Tuning a nanobody against PaREP2b

The target is PaREP2b from Thermofilum sp., possibly just one domain of the protein. The binding site lies mostly on its β-strands, where hydrophobic and charged side chains sit side by side.

Target sequence: MAWRLSKFAARIELARKLRERGFYVRWHAYEFLLGYRGRLIGTLFLEPSKGRATLYCKRGAPLAEIERALREALSEVAGGVKLEVKEVG

The binder is a 120-residue nanobody with this starting sequence: EVQLAESGGGLVEPGGSLRLSCAASGRNFFIYIMGWGRQAPGKQRELVATIRIPGSKTYVDSVKGRFTISRDNAKNTVYLQMNSLKPEDTAVYYCNAESYGENGPVSSSWGQGTQVTVSS

Computed backbone of the complex, before any changes:
Amino acid sequence: MAWRLSKFAARIELARKLRERGFYVRWHAYEFLLGYRGRLIGTLFLEPSKGRATLYCKRGAPLAEIERALREALSEVAGGVKLEVKEVG
Amino acid sequence: EVQLAESGGGLVEPGGSLRLSCAASGRNFFIYIMGWGRQAPGKQRELVATIRIPGSKTYVDSVKGRFTISRDNAKNTVYLQMNSLKPEDTAVYYCNAESYGENGPVSSSWGQGTQVTVSS
Repeated sequence: MAWRLSKFAARIELARKLRERGFYVRWHAYEFLLGYRGRLIGTLFLEPSKGRATLYCKRGAPLAEIERALREALSEVAGGVKLEVKEVG
Repeated sequence: EVQLAESGGGLVEPGGSLRLSCAASGRNFFIYIMGWGRQAPGKQRELVATIRIPGSKTYVDSVKGRFTISRDNAKNTVYLQMNSLKPEDTAVYYCNAESYGENGPVSSSWGQGTQVTVSS
């Protein structure tokens, strides 16, 4: 249920699951700044009321493996979250 | 290293408007926060407005309601619309970008500045 991500504890768990998958994570509120393999890759923005998560990523990031890891981590914390990707810069 | 290029400064009368622009370029950085600072003669530089990638903004009280920050994420370009300008807004305006590196430290870069003068 996407609404679970409105809970602070669920966002703590999301950060932990992302770190377990090799991400560098700094987050506050609904914004998760992500690094991977020594590079900043983007920001994951959560909109639990809309059942949506948006990754704003730098052009050229290895999106296939990043998207898979994000979808897996999101599904482990909350069902029904649709991941969208928007390239910046 | 992030490179910042400001434009749009000038001389305007009180009550007038100006729009500042700043384009950021660089490699191997993600620019999460962009903003504008200003430094008036004899004063310290102060941040006046910031904007993050998802669109959240901050302003100092002295410009709220008069200045509007906006950002084009596709171009890493930030704008400052300055309306109802007052002589107190006279300053050099500097673009600011904060980016994150591998170890998580915030790297802060400033542009060369653009002069805004509000005078009769």

Numbering is sequential along each chain, without an antibody numbering scheme. All structures and binding effects here are computed, not measured. Each design makes substitutions in the binder's CDR loops and is compared with its parent, the best design up to that point.

We begin with F30→L/Y32→V/Y100→R. In CDR1, F30 rests on target L33, L40, G42, T43 and V88, while Y32 hydrogen-bonds to target E31 and touches T43. In CDR3, Y100 lies against target R26, L33 and L40. Is this design a stronger or weaker binder than its parent?

Prediction: Much weaker, with no reliable bound structure. Three aromatic rings go at once, so a loss of hydrophobic contact is a plausible cause.

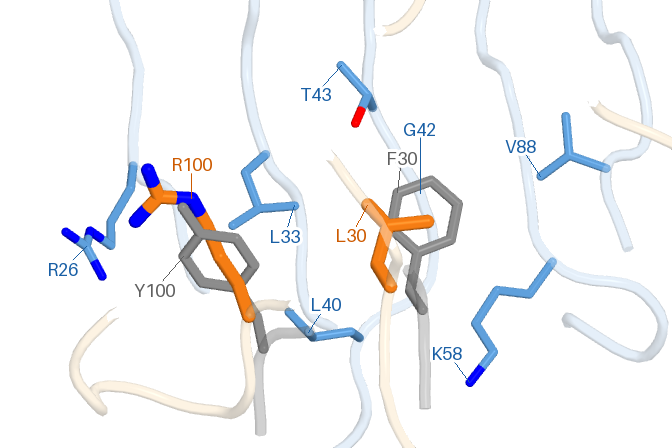
F30→L and Y100→R near target R26, L33 and L40, with old side chains gray, new ones orange and target residues blue. The close-ups each come from a single predicted structure, whose polar contacts are dashed; the discussion ignores those that don't recur across predictions.

Next is R52→S/P54→I/Y100→G. In CDR2, R52 forms a salt bridge with target E31, and P54 sits against target E31 and F45. Y100 covers the two target leucines. What is the expected effect on binding?

Prediction: Greatly diminished, and the binder's position becomes uncertain. Serine cannot form a salt bridge and glycine has no side chain to cover the leucines, so either loss could contribute.

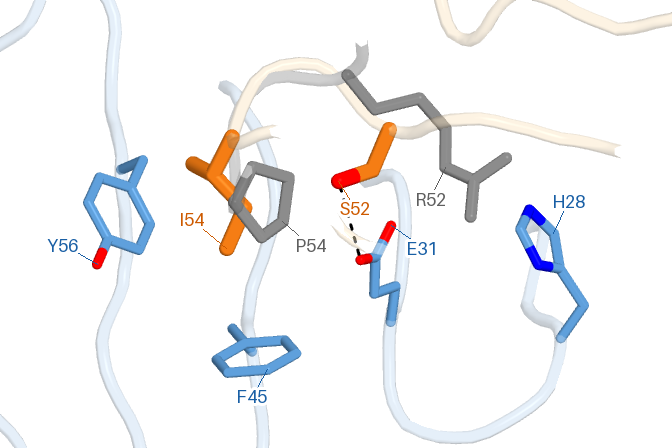
P54→I and R52→S near target E31, F45 and Y56.

R27→M/F29→Y/F30→Y stays within CDR1. R27 has no lasting contact, F29 grazes target K58, and F30 occupies its largely hydrophobic patch. Would this disrupt binding?

Prediction: Yes, severely, leaving no dependable pose. A hydroxyl at position 30 may be hard to accommodate there, though the other substitutions could also matter.

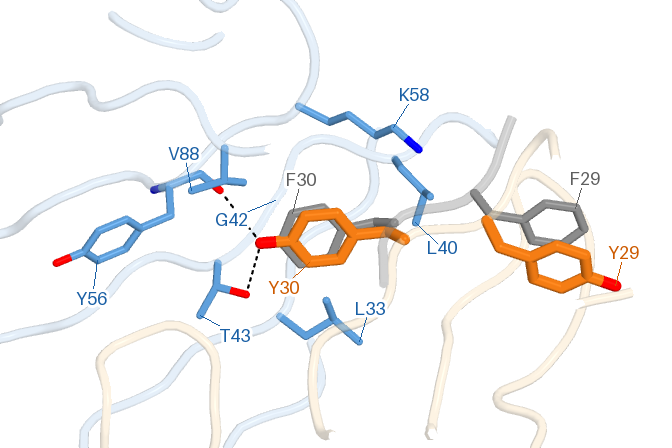
F30→Y and F29→Y near target L40, K58 and V88.

Y32→W/S56→R replaces the tyrosine that hydrogen-bonds to target E31 and a CDR2 serine that just brushes it. Stronger or weaker?

Prediction: Much weaker, with no settled binding mode. Arginine might seem a natural partner for E31, but both new side chains are larger and may crowd this area.

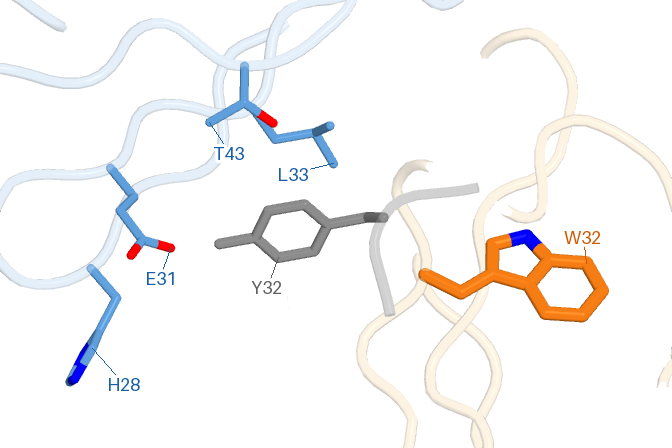
Y32→W near target E31, L33 and T43.

F30→Y/G101→I/N103→R alters the F30 ring and two CDR3 residues that lightly touch target L40 and Y24, respectively. What should happen to binding?

Prediction: It diminishes, and the complex is poorly defined. Both designs with Y30 have lost ground, which casts suspicion on the hydroxyl without isolating it.

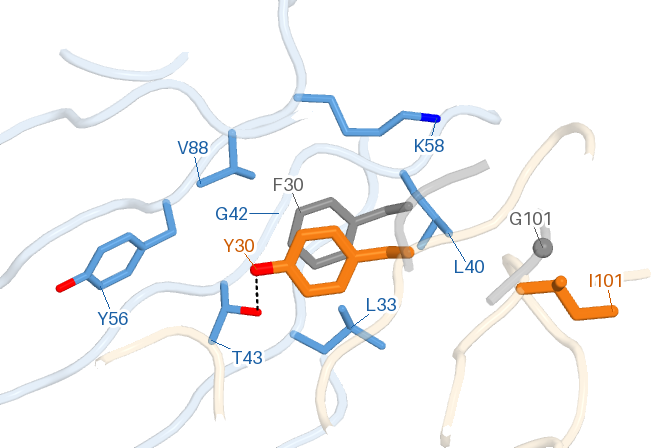
F30→Y and G101→I near target L33, L40 and V88.

In N28→D/I53→L/V106→P, the outgoing I53 leans on target Y56, while N28 and V106 only skim target K58 and R26. Would binding suffer?

Prediction: Yes, and no clear pose emerges. Leucine branches differently from isoleucine and may fit Y56 less well, or proline may constrain CDR3.

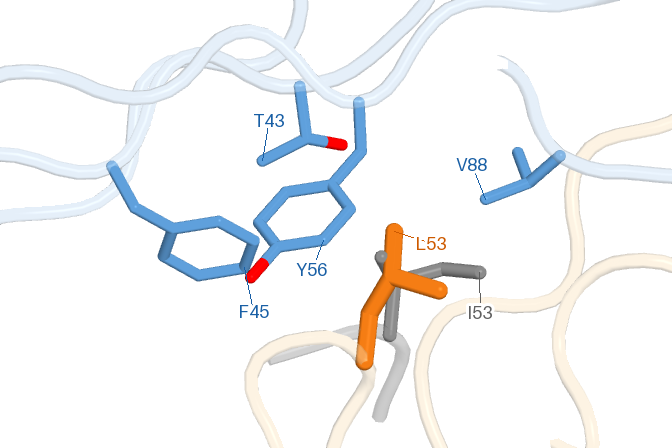
I53→L near target F45, Y56 and V88.

F30→M/G101→L/G104→A replaces the F30 ring and two glycines that graze target L40 and Y24. Is the result stronger or weaker?

Prediction: Far weaker, without a trustworthy pose. Methionine is hydrophobic but flexible, and may not reproduce the broad contact of a flat ring.

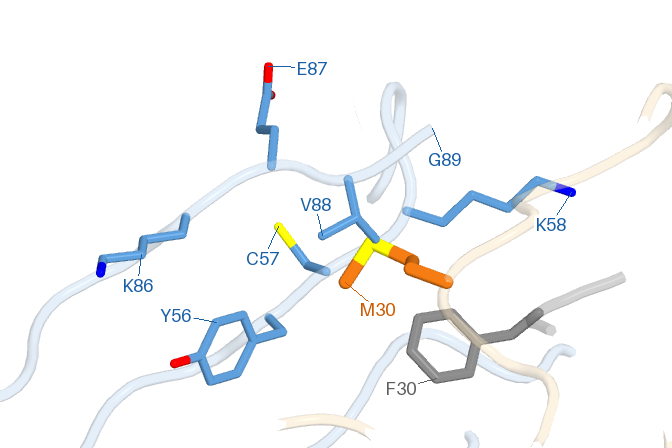
F30→M, laid onto the parent's pose, near target Y56, K58 and V88.

N28→V/F29→S/F30→I changes two residues at the fringe of target K58, along with F30 on its patch. What effect do we expect?

Prediction: A large loss of binding, with the placement unresolved. Isoleucine does not rescue position 30 here, suggesting that hydrophobicity alone is not enough.

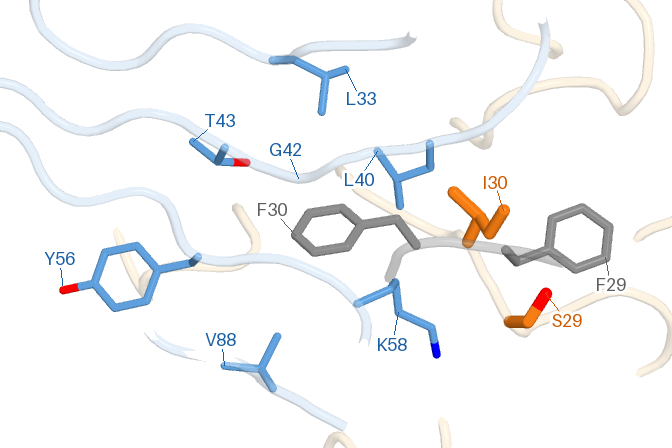
F30→I and F29→S near target L40, K58 and V88.

Consider F29→E/R52→K/G104→Y. F29 and G104 have only glancing contacts with target K58 and Y24, and R52 holds the salt bridge to target E31. Would this disrupt binding?

Prediction: No, it enhances binding, and this design becomes the parent. Y104 lies against target Y24, G35, G38 and R39 and hydrogen-bonds to the backbone of Y36, G38 and R39. Binder N103 gains a backbone-to-backbone hydrogen bond with target G38. E29 makes no lasting contact and K52 only brushes E31, so the tyrosine, offering both a ring and a hydroxyl, is the likeliest contributor.

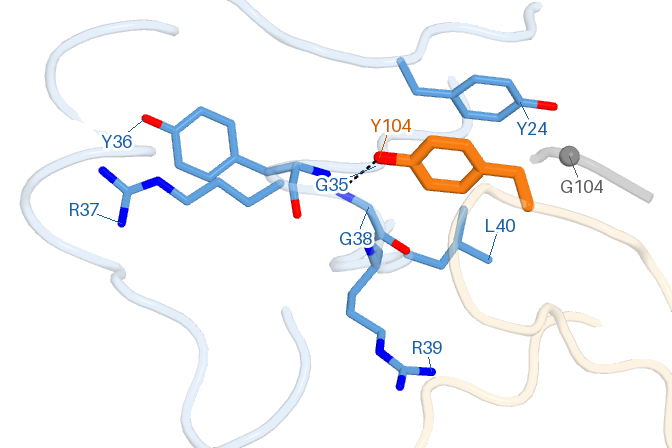
G104→Y near target Y24, G35, Y36, G38 and R39.

E29→S/I53→P replaces the uninvolved E29 and an isoleucine that now touches target Y56 and V88. Stronger or weaker than the new parent?

Prediction: Much weaker, with no reliable pose. Proline probably covers less of that hydrophobic pair, and directly before P54 it may reshape CDR2.

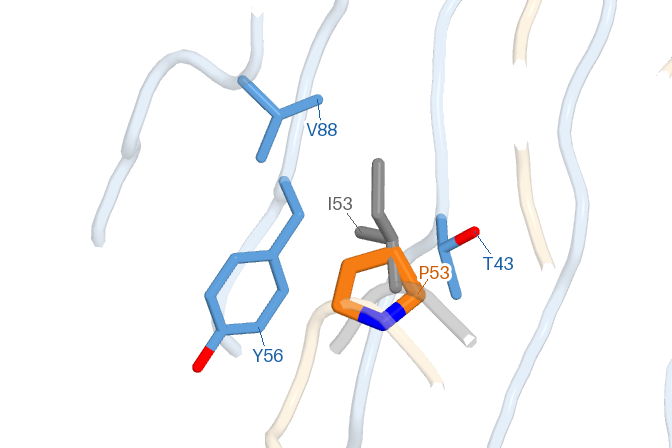
I53→P near target T43, Y56 and V88.

F30→Y/Y100→L/Y104→T changes three rings. F30 now touches target L40, G42, K58 and V88, Y100 covers target L33 and L40, and Y104 has its network around target G38. What is the expected effect?

Prediction: Greatly diminished binding and an uncertain pose. Threonine keeps a hydroxyl but is probably too short to stand in for Y104, and the other changes may add to the loss.

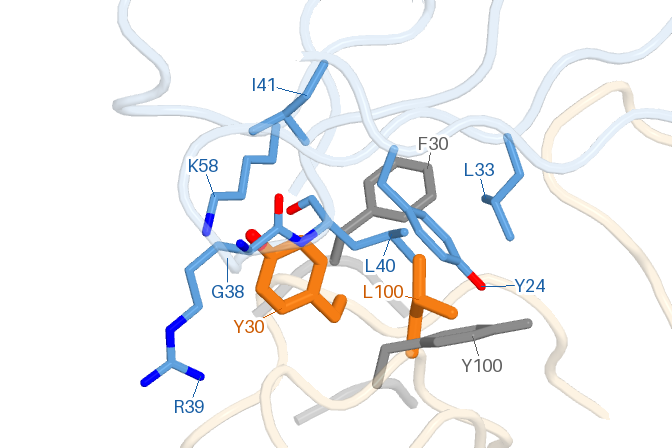
F30→Y and Y100→L, laid onto the parent's pose, near target L33, L40 and K58.

F30→G/Y100→F/Y104→F alters the same three residues, with the same starting contacts. Would it disrupt binding?

Prediction: Yes, badly, and the binder finds no consistent position. Removing the F30 side chain could be enough, so we cannot tell how much the two lost hydroxyls matter.

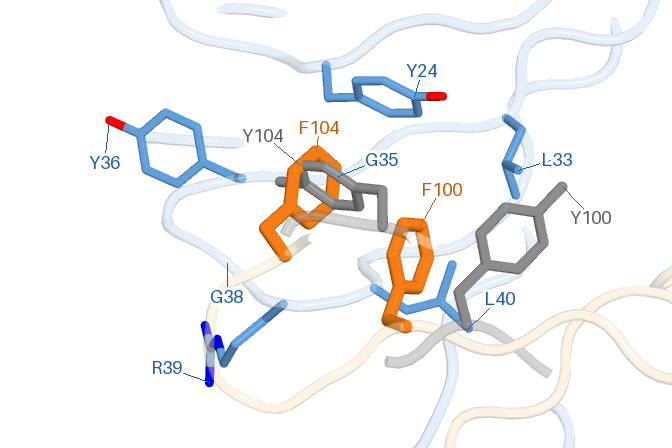
Y104→F and Y100→F near target Y24, L33, G38 and L40.

In Y32→L/Y100→N/N103→L, both outgoing tyrosines touch target L33, Y100 also touches L40, and the N103 backbone bonds to target G38. Stronger or weaker?

Prediction: Far weaker, with no well-defined complex. Small, polar asparagine seems a poor partner for two leucines, although it is only one of three changes.

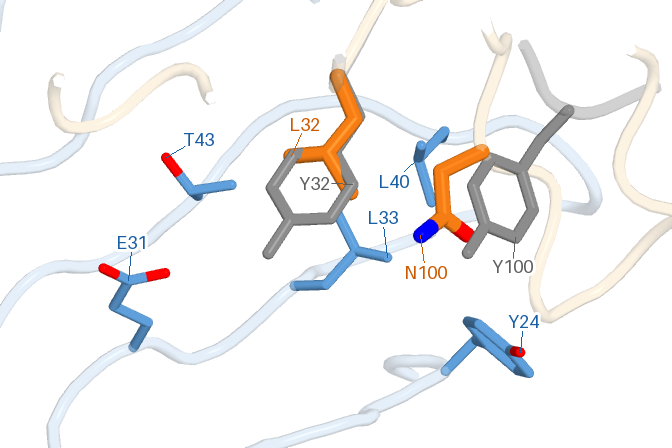
Y100→N and Y32→L, laid onto the parent's pose, near target L33 and L40.

S56→K/E102→R replaces a serine now hydrogen-bonded to target E31 and a glutamate resting against target R39. What should this do to binding?

Prediction: Enhance it, so both substitutions carry forward. K56 has no lasting contact, and R102 lies against R39 despite their shared positive charge. These contacts do not explain the gain.

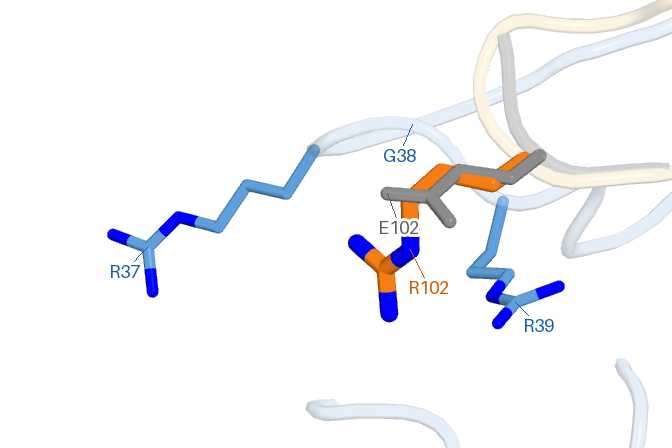
E102→R near target R37, G38 and R39.

Now take N28→Q/Y104→H. In this parent, N28 hydrogen-bonds through its backbone to target K58 and also bonds to the backbone of target R59. Y104 lies against target Y24, G35, G38 and R39, bonding to the Y36 and G38 backbone. Would binding be disrupted?

Prediction: Yes, severely, with no dependable pose. Histidine is shorter than tyrosine and glutamine longer than asparagine, so either could misplace a hydrogen bond.

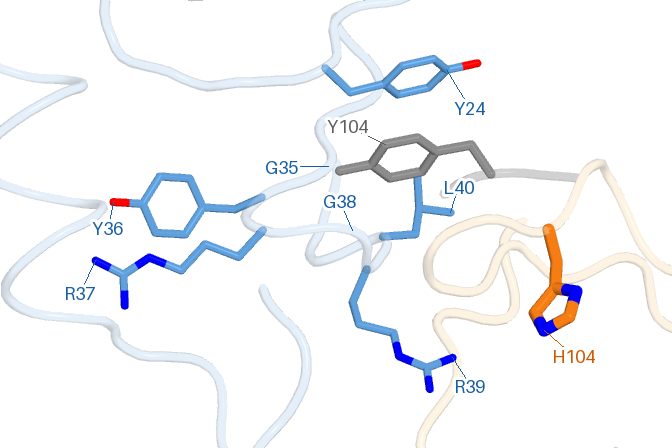
Y104→H, laid onto the parent's pose, near target Y24, Y36, G38 and R39.

In Y32→I/G101→S/P105→I, the outgoing Y32 touches target L33, G101 skims target G38 and R39, and P105 has no lasting contact. Stronger or weaker?

Prediction: Much stronger, making this the parent. I32 and S101 merely brush target T43 and L40, and I105 makes no steady contact. Elsewhere, the backbones of binder G26 and E29 bond to target K58, N28 loses its two hydrogen bonds, and F30 trades target I41 for Y56. The benefit may come indirectly from loops settling differently. Earlier designs with valine or leucine at 32 fared poorly, so a smaller side chain there is no general recipe.

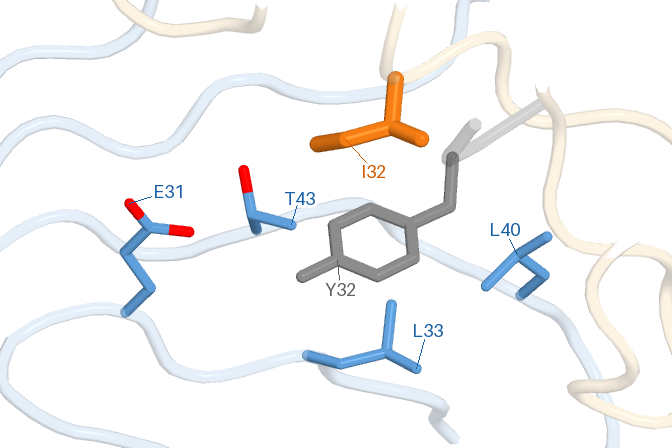
Y32→I near target E31, L33 and T43.

Next comes K52→R/R102→F/Y104→G. K52 now forms a salt bridge with target E31, and R102 grazes target L40. Y104 rests on target Y24, L33, G35 and L40, with its backbone bonded to target R26. What effect is expected?

Prediction: Diminished binding. R52 keeps the salt bridge, F102 lies against target G38 and R39, and G104 keeps the bond to R26. The lost contacts of the Y104 ring are the likeliest cost.

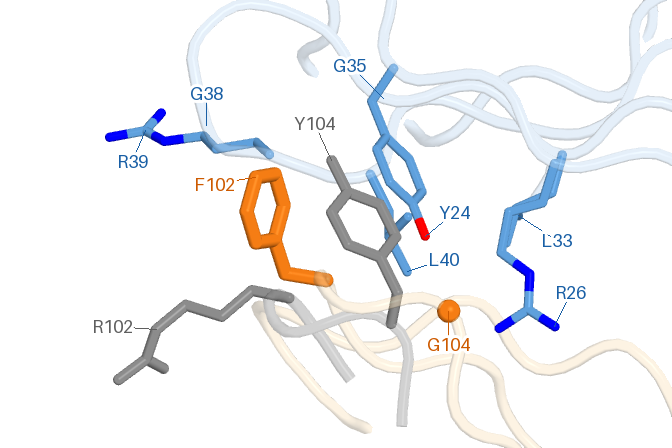
Y104→G and R102→F near target Y24, R26, L33 and R39.

In E29→L/Y100→R/Y104→L, the outgoing E29 bonds through its backbone to target K58, Y100 touches target L33, and Y104 covers the patch from target Y24 to L40. Would this disrupt binding?

Prediction: Yes, greatly, and the pose is unresolved. Losing both rings probably uncovers the hydrophobic surface around L33, for which arginine's charge is ill suited.

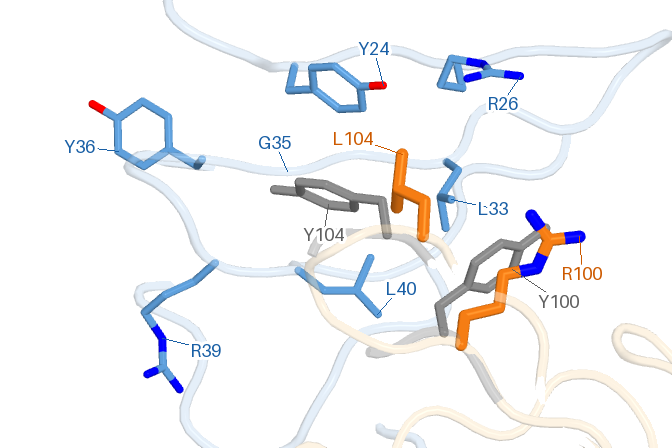
Y104→L and Y100→R near target Y24, R26, L33 and L40.

The best design overall carries F29→E/Y32→I/R52→K/S56→K/G101→S/E102→R/G104→Y/P105→I. It is predicted to bind far better than the starting nanobody, with moderate confidence in the modelled interface.

Final sequence: EVQLAESGGGLVEPGGSLRLSCAASGRNEFIIIMGWGRQAPGKQRELVATIKIPGKKTYVDSVKGRFTISRDNAKNTVYLQMNSLKPEDTAVYYCNAESYSRNYIVSSSWGQGTQVTVSS

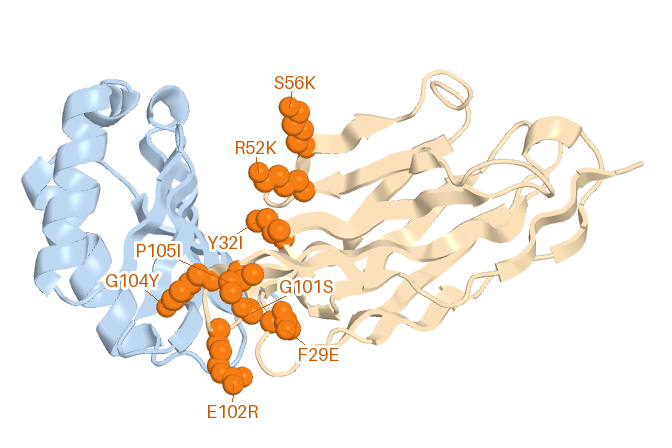
The final complex, with the target pale blue, the binder pale orange and side chains that differ from the start as orange spheres.

For this target, the predictions favor three aromatic side chains on the binder: F30 over target L40, G42, T43, Y56 and V88, Y100 on target L33, and Y104 across target Y24, L33, G35 and L40. They also favor hydrophobic I53 and P54 around target F45, Y56 and V88, and a positive residue at 52, here lysine, opposite target E31. Hydrogen bonds complete the modelled interface, from binder G26 and E29 to target K58, from Y104 to target R26, and from framework residues N73, A74 and N76 to the target's final G89, with A74 also reaching R59.

The predictions disfavor replacing F30, I53, P54, Y100 or Y104, since every design that did so lost ground, even with similar side chains. They leave more room for change at lightly engaged positions such as 29, 101, 102 and 105. Because substitutions always came in groups, each single-position preference remains an inference.